# Mutating an antibody against a HARE-type domain

The target is an HTH HARE-type domain-containing protein from Herbaspirillum huttiense, possibly just one domain of it.

Target sequence: MNDFYVHGHTVPAELQLALIAKMQQGPFKAATIQAEACRLGIPEFSDSREPLAMRAADRIIQRERKAGNIELRRPFWVWVRK

The binder is an antibody Fv, starting from: VH: QVQLVQSGAEVKKPGSSVKVSCKASGGSFSNSNISWVRQAPGQGLEWMGSISLLFGTTNYAQKFQGRVTITADESTSTAYMELSSLRSEDTAVYYCARNSYYDPIHWGQGTLVTVSS VL: DIQMTQSPSSVSASVGDRVTITCRASQGIDDEVNWYQQKPGKAPKLLIYAASKLQSGVPSRFSGSGSGTDFTLTISSLQPEDFATYYCQQLYSPWTFGQGTKVEIK

Predicted structure:
């Protein structure tokens, strides 16, 4: 599990694993993962209106796509590994 | 408004340990990410690790893994960094820095740690 | 680790000059860049966050631009108080800093 940060603050491994578990529950959109990140404690926006939960979702989706774990089957992402 | 006040300068012998404190005032401590960054004389800035009070997690730079311990005491709004097995190349100014998901970074005044025989 | 390569290492300029400092990240980091000013014996002072947003209390002659891998700090009209060392920092992963740019006033 790689460290990544949003707005200079860690997105911890436990949170990343929970987002991955959400991907495995069924077809999803980026908004599905964004909503789960919010539920788990990443705010939607900073005080200066930077999008935080959306950035976390986009980054983990691209990471899992590059790793071969999800594929885009329009209009949804789907978990395809093992 | 956010203010970070660090403990005073220290002179240490090789092989010993140092523990630097960083007291925060203003803002929410429980939302904080507290990082420790050092700067050797005439050198740049080097991140050592951080503690997230929001998630209760620590992250350490690989270079310092096993030698650095970062802790916090929420009752006193104080973070600590302990560096063990000190060497002369550990002579540096040690800064704490605070940010959060909401707020951009703010720095403490720095603590000079000198390691000499 | 994400490397931040900062250039130039130093600049000698006159009051009123436009000064440009660049940082390049070893991979894409969106806009997750801060710029700092540091004077001798002092902590870094935040100038720019999120690549382009001016911190409160910082003069408007300072500006930042860039996204992805290439980032720029600009001082539009150099003042005597701008003699300092400047650092970029990425906040996309565990923090790393550029090696610094020393700005000297002629």
């Amino acid at each position: 599990m790689n460290d990544f940060y949003v707005h200079g603050h860690t997105v911890p491994a436990e949170l990343q694993l929970a987002l991955i578990a959400k991907m495995q529950q069924g077809p999803f959109k980026a908004a599905t993962i964004q909503a789960e990140a919010c539920r788990l404690g990443i705010p939607e926006f900073s005080d200066s209106r930077e999008p935080l939960a959306m950035r976390a979702a986009d980054r983990i989706i691209q990471r899992e796509r590059k790793a071969g774990n999800i594929e885009l089957r329009r209009p949804f992402w789907v978990w395809v590994r093992k | 408004q956010v203010q970070l006040v660090q403990s005073g300068a220290e002179v240490k012998k090789p092989g010993s340990s140092v523990k630097v404190s960083c007291k925060a005032s203003g803002g929410s401590f429980s939302n904080s990410n507290i990082s420790w960054v050092r700067q050797a004389p005439g050198q740049g800035l080097e991140w050592m690790g951080s503690i997230s009070l929001l998630f209760g997690t620590t992250n350490y730079a690989q270079k310092f893994q096993g030698r650095v311990t970062i802790t916090a005491d929420e009752s006193t709004s104080t973070a600590y960094m302990e560096l063990s097995s000190l060497r002369s190349e550990d002579t540096a100014v040690y800064y704490c820095a605070r940010n959060s998901y909401y707020d951009p970074i703010h720095w403490g005044q720095g603590t000079l740690v000198t390691v000499s025989s | 680790d994400i490397q931040m390569t900062q250039s130039p290492s130093s600049v000698s300029a006159s009051v009123g000059d436009r000064v440009t400092i660049t940082c390049r990240a070893s991979q894409g980091i969106d806009d997750e860049v801060n710029w700092y000013q540091q004077k001798p014996g002092k902590a870094p002072k935040l100038l720019i966050y999120a690549a382009s947003k001016l911190q409160s209390g910082v003069p408007s002659r300072f500006s930042g631009s860039g996204s992805g891998t290439d980032f720029t700090l600009t001082i539009s009209s150099l003042q005597p108080e701008d003699f300092a060392t400047y650092y970029c920092q990425q906040l996309y992963s565990p923090w790393t800093f550029g090696q610094g740019t020393k700005v000297e006033i002629k």

The site spans the target's N-terminal stretch (D3 to L15), the region from L40 to L52, and the helical arginines R55 and R59. Antibody residues are marked VH or VL, and unmarked ones are the target's. Numbering runs sequentially along each chain.

Every structure and binding outcome here is computed, and none is measured. Each mutant is built on and compared with the reference, the best design so far, initially the starting Fv.

## VH S100L and VL L91M

Q: How does the Fv respond to VH S100L with VL L91M?

A: Predicted binding is greatly reduced. In the reference, VH S100 only grazes H7 and H9, while VL L91 rests against G8, joined to it by a backbone hydrogen bond. The mutant cannot be placed reliably. Crowding near this loop is plausible, but either mutation could be responsible.

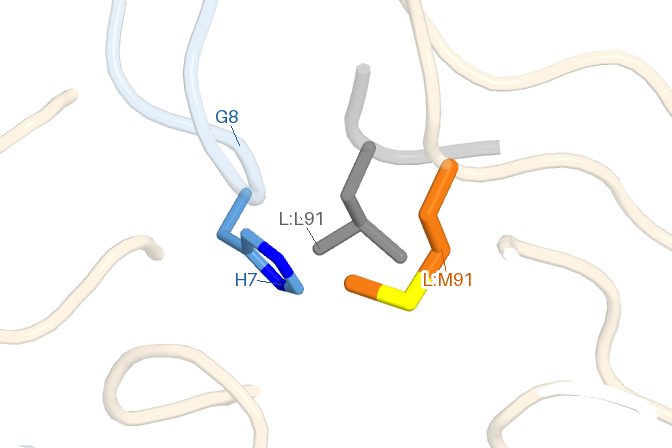
VL L91M beside H7 and G8, with the old side chain gray, the new one orange and target residues blue. Here and below, any dashes link polar atoms that lie close in one sampled model; only those that persist from model to model count as bonds in the text.

## VH Y101L and VL W95S

Q: What follows from replacing two aromatics, through VH Y101L and VL W95S?

A: The pair is predicted to be strongly deleterious. VH Y101 lies against V6, H9, I42, P43 and L52, and VL W95 touches Y5 and hydrogen-bonds to the G8 backbone. No dependable complex emerges, perhaps because the smaller side chains leave gaps.

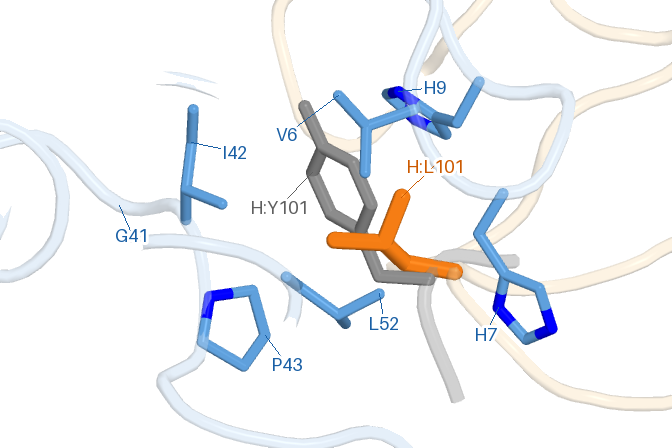
VH Y101L laid onto the reference pose, near V6, H7, H9, I42, P43 and L52.

## VL A50R

Q: What does the positive charge of VL A50R do?

A: Predicted binding is reduced. The alanine scarcely reaches E50, whereas arginine forms a salt bridge with it and a hydrogen bond to H7. However, it also approaches the like-charged R55, and VL Y49 and VL K53 lose contacts with S48, as does VH Y102 with D47. These costs seem to outweigh the gains.

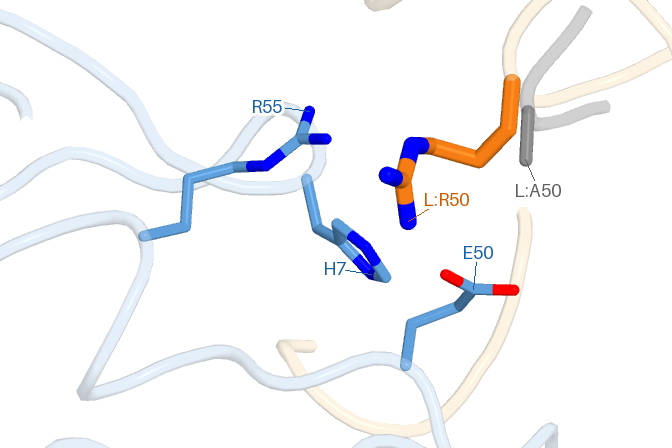
VL A50R with H7, E50 and R55.

## VH N33D

Q: What happens when VH N33D turns an amide into an acid?

A: The mutation is predicted to be beneficial, and this mutant becomes the reference. Asparagine simply touches H9. Aspartate keeps that contact and hydrogen-bonds to both the backbone and side chain of T10, probably because a carboxylate is a strong acceptor. VH N59 also gains a hydrogen bond to Y5, although VH S52 loses its bond to H9 and VH Y101 its bond to H7.

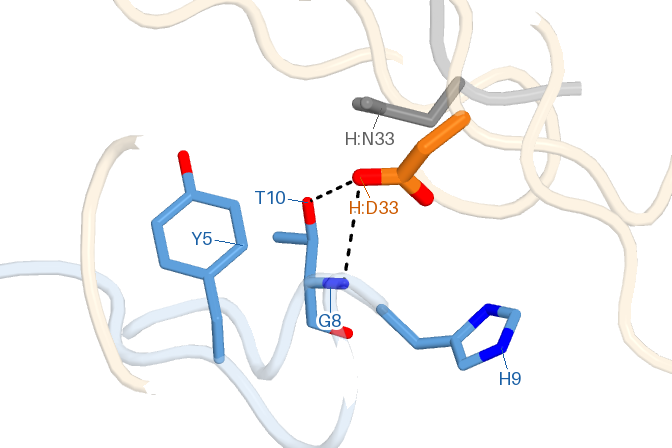
VH N33D with Y5, G8, H9 and T10.

## VH Y101T and VH Y102R

Q: How does CDR-H3 fare with VH Y101T and VH Y102R?

A: Predicted binding falls sharply. VH Y101 now nestles against H9, P43 and L52 and shares a backbone hydrogen bond with D47, which VH Y102 also touches. Arginine might seem a natural partner for D47, yet the mutant has no trustworthy pose. Lost aromatic surface may be the reason.

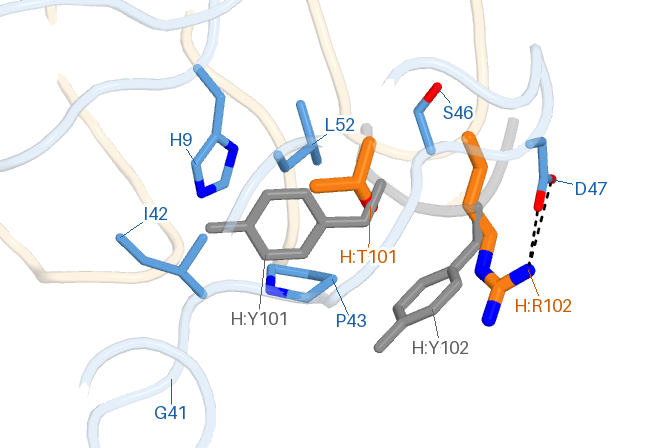
VH Y101T and VH Y102R near H9, P43, D47 and L52.

## VH D33N and VL E32I

Q: What is the effect of reverting with VH D33N while adding VL E32I?

A: The combination is predicted to be highly deleterious. VH D33 bonds to T10, while VL E32 touches V6, hydrogen-bonds to the H7 backbone and forms a salt bridge with R55. The mutant's placement is uncertain. Since it differs from the starting Fv only at VL 32, isoleucine's inability to make those polar contacts is a likely contributor.

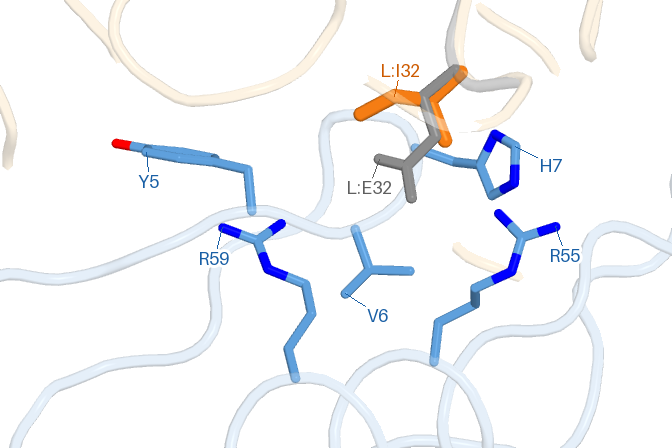
VL E32I laid onto the reference pose, near Y5, V6, H7, R55 and R59.

## VL Y92F

Q: What comes of removing a hydroxyl with VL Y92F?

A: Predicted binding is much reduced. Both rings lie against R59, but the hydrogen bond from the VL 92 backbone to R59 disappears. That bond does not involve the hydroxyl, so the contacts do not fully explain so large a drop.

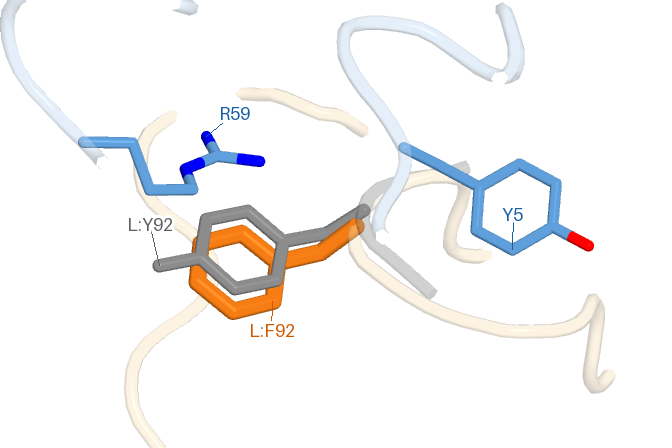
VL Y92F with Y5 and R59.

## VH Y101G and VH Y102G

Q: How do the glycines of VH Y101G and VH Y102G affect binding?

A: Together they are predicted to be severely deleterious, and no credible pose remains. The side chains that meet H9, P43, L52 and D47 are gone. Glycine may also loosen the loop that presents its backbone to D47.

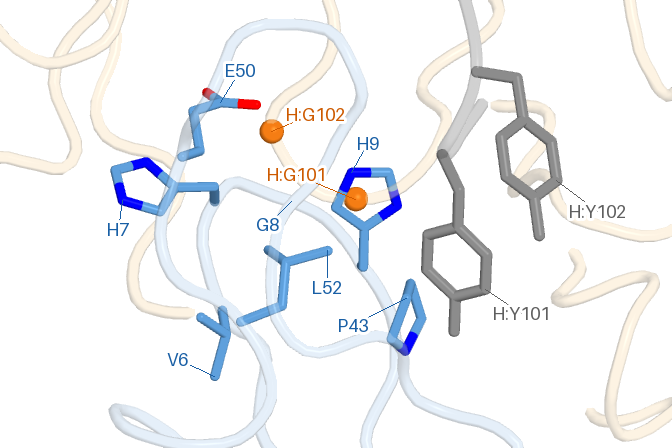
VH Y101G and VH Y102G laid onto the reference pose, near H7, H9, P43, E50 and L52.

## VH S52H

Q: What does VH S52H do in CDR-H2?

A: It brings a large reduction in predicted binding. The small serine sits against T10, and with histidine the complex cannot be modelled reliably. The ring may be too bulky for this spot.

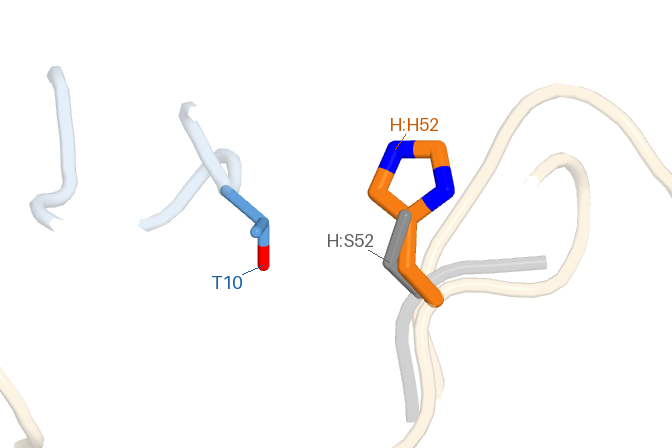
VH S52H laid onto the reference pose, beside T10.

## VH D33E and VH S52T

Q: How do the conservative mutations VH D33E and VH S52T perform?

A: Predicted binding is again far lower. Both original residues meet T10, the aspartate through hydrogen bonds, and the mutant finds no convincing pose. Each replacement adds a carbon, suggesting a tight fit around T10, though their effects cannot be separated.

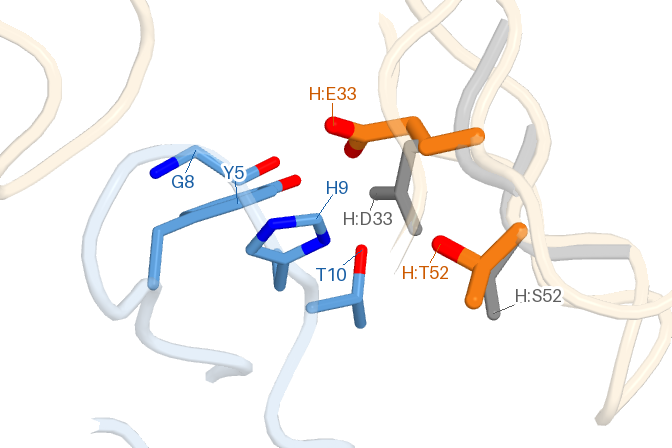
VH D33E and VH S52T laid onto the reference pose, near Y5, G8, H9 and T10.

## VH Y101P

Q: What results from VH Y101P alone?

A: Proline is predicted to be strongly deleterious. It retains the contacts with H9 and P43 and the backbone bond with D47, but no longer reaches L52, and VH N99 loses touch with H9. Tyrosine's size appears to matter, consistent with the mutants carrying leucine, threonine or glycine here.

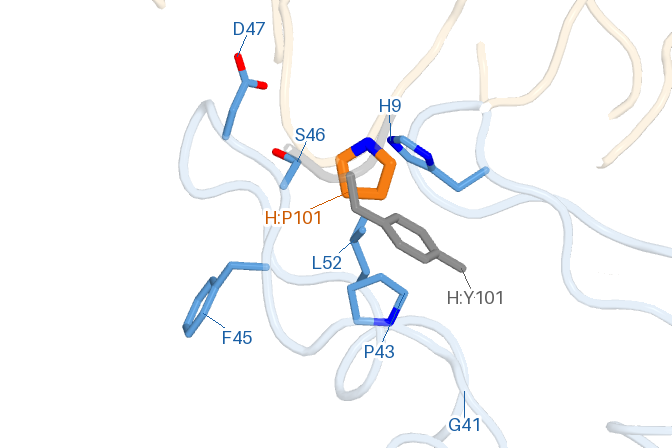
VH Y101P with H9, P43, D47 and L52.

## VL K53N

Q: How does VL K53N in CDR-L2 turn out?

A: Predicted binding drops steeply. Lysine hydrogen-bonds to the R49 backbone in the reference, while the mutant's pose is unresolved. Asparagine can also donate hydrogen bonds, but may be too short to reach.

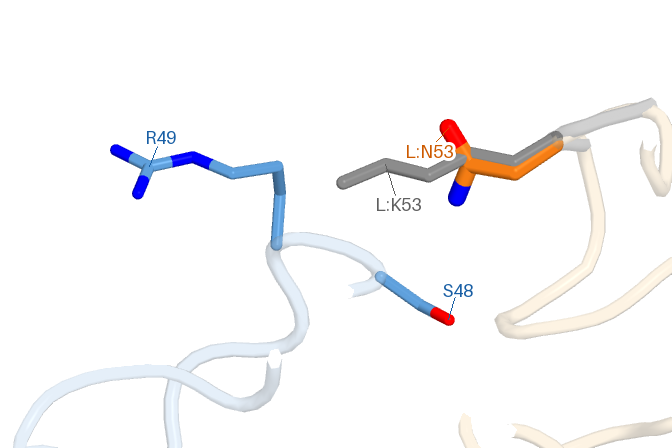
VL K53N laid onto the reference pose, near S48 and R49.

## VL E32D

Q: What happens when VL E32D shortens an acid?

A: The mutation is predicted to be very deleterious, leaving no reliable pose. Glutamate spans the H7 backbone and R55, and aspartate has the same charge with less reach. Taken with the isoleucine mutant, this suggests that both length and polarity matter.

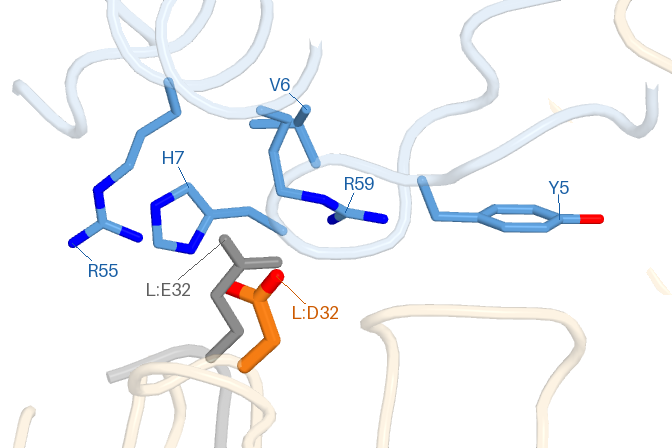
VL E32D with Y5, V6, H7, R55 and R59.

## VH D33S and VL L91F

Q: What is the result of combining VH D33S with VL L91F?

A: Predicted binding is greatly reduced. The pose shifts, and VH S33 bonds to the G8 backbone instead of T10. VL F91 still touches H7 but loses leucine's contact and backbone bond with G8. CDR-H2 gains contacts with H9, while VH N59 loses its bond to Y5 and VH N99 its bond to G8. Either mutation could drive this rearrangement.

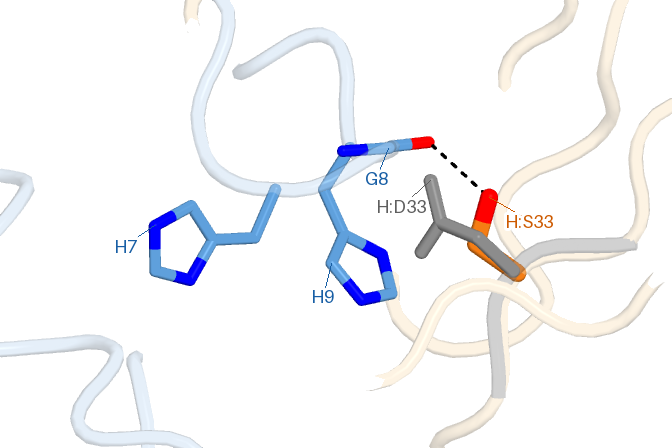
VH D33S near H7, G8 and H9, with the old binder laid onto the new pose.

## VH Y102V and VL S93Q

Q: What do VH Y102V and VL S93Q do together?

A: They are predicted to be markedly deleterious. Valine only brushes D47, where tyrosine makes firm contact, and glutamine, like serine, hardly meets Y5. VL K53 gains a salt bridge with E50, but VL Y49 loses contact with E50 and VH N99 with H9. Poorer packing at D47 may contribute, though neither mutation is tested alone.

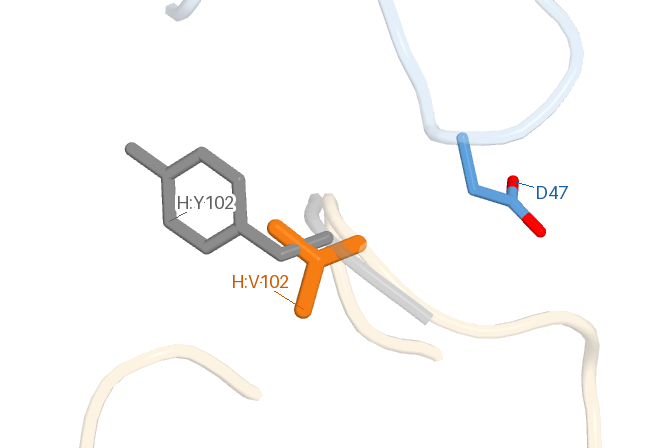
VH Y102V beside D47.

## VH T58I and VL S93D

Q: What is the effect of VH T58I with VL S93D?

A: Predicted binding is improved, making this mutant the reference. VH 58 has no stable target contact before or after. At VL 93, a serine that grazes Y5 gives way to an aspartate forming a salt bridge with R59, and VH N59 gains a hydrogen bond to D3. The charge pairing is an appealing explanation, but an indirect contribution from isoleucine cannot be excluded.

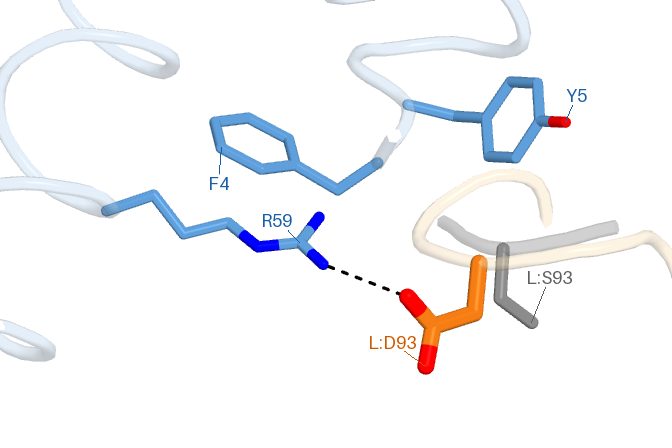
VL S93D with F4, Y5 and R59.

## What this target wants from a binder

The best design overall carries VH N33D, VH T58I and VL S93D. Its predicted binding is improved over the start, with moderate confidence in the modelled interface.

Final sequence: VH: QVQLVQSGAEVKKPGSSVKVSCKASGGSFSNSDISWVRQAPGQGLEWMGSISLLFGTINYAQKFQGRVTITADESTSTAYMELSSLRSEDTAVYYCARNSYYDPIHWGQGTLVTVSS VL: DIQMTQSPSSVSASVGDRVTITCRASQGIDDEVNWYQQKPGKAPKLLIYAASKLQSGVPSRFSGSGSGTDFTLTISSLQPEDFATYYCQQLYDPWTFGQGTKVEIK

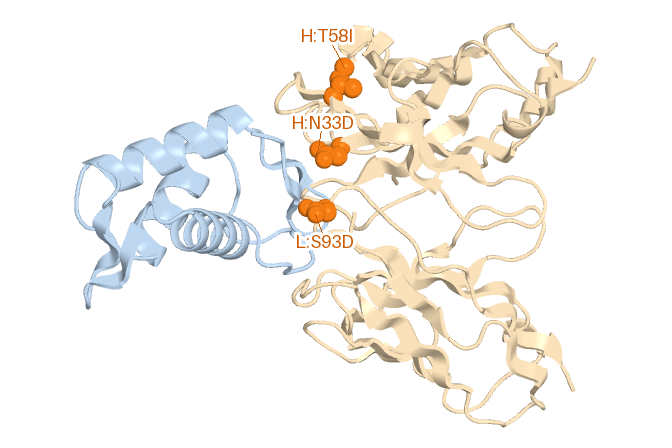
The final complex, with the target pale blue, the binder pale orange and side chains that differ from the start as orange spheres.

The predictions favor acidic side chains facing the target's helical arginines. VL D30, VL D31 and VL E32 pair with R55, and VL D93 with R59. Glutamate is preferred at VL 32, where it also reaches the H7 backbone.

Around T10, they favor compact polar residues: aspartate at VH 33 and serine at VH 52. VH N99 and VL L91 hold the neighboring backbone at H7 and G8.

They also favor keeping tyrosine at VH 101 against H9, P43 and L52, at VL 92 against R59 and, less certainly, at VH 102 against D47. Lysine is preferred to asparagine at VL 53.

The changes to avoid, on these predictions, are shrinking the CDR-H3 tyrosines, adding bulk beside T10 and placing positive charge near R55. Even conservative substitutions can carry a large predicted cost at this site.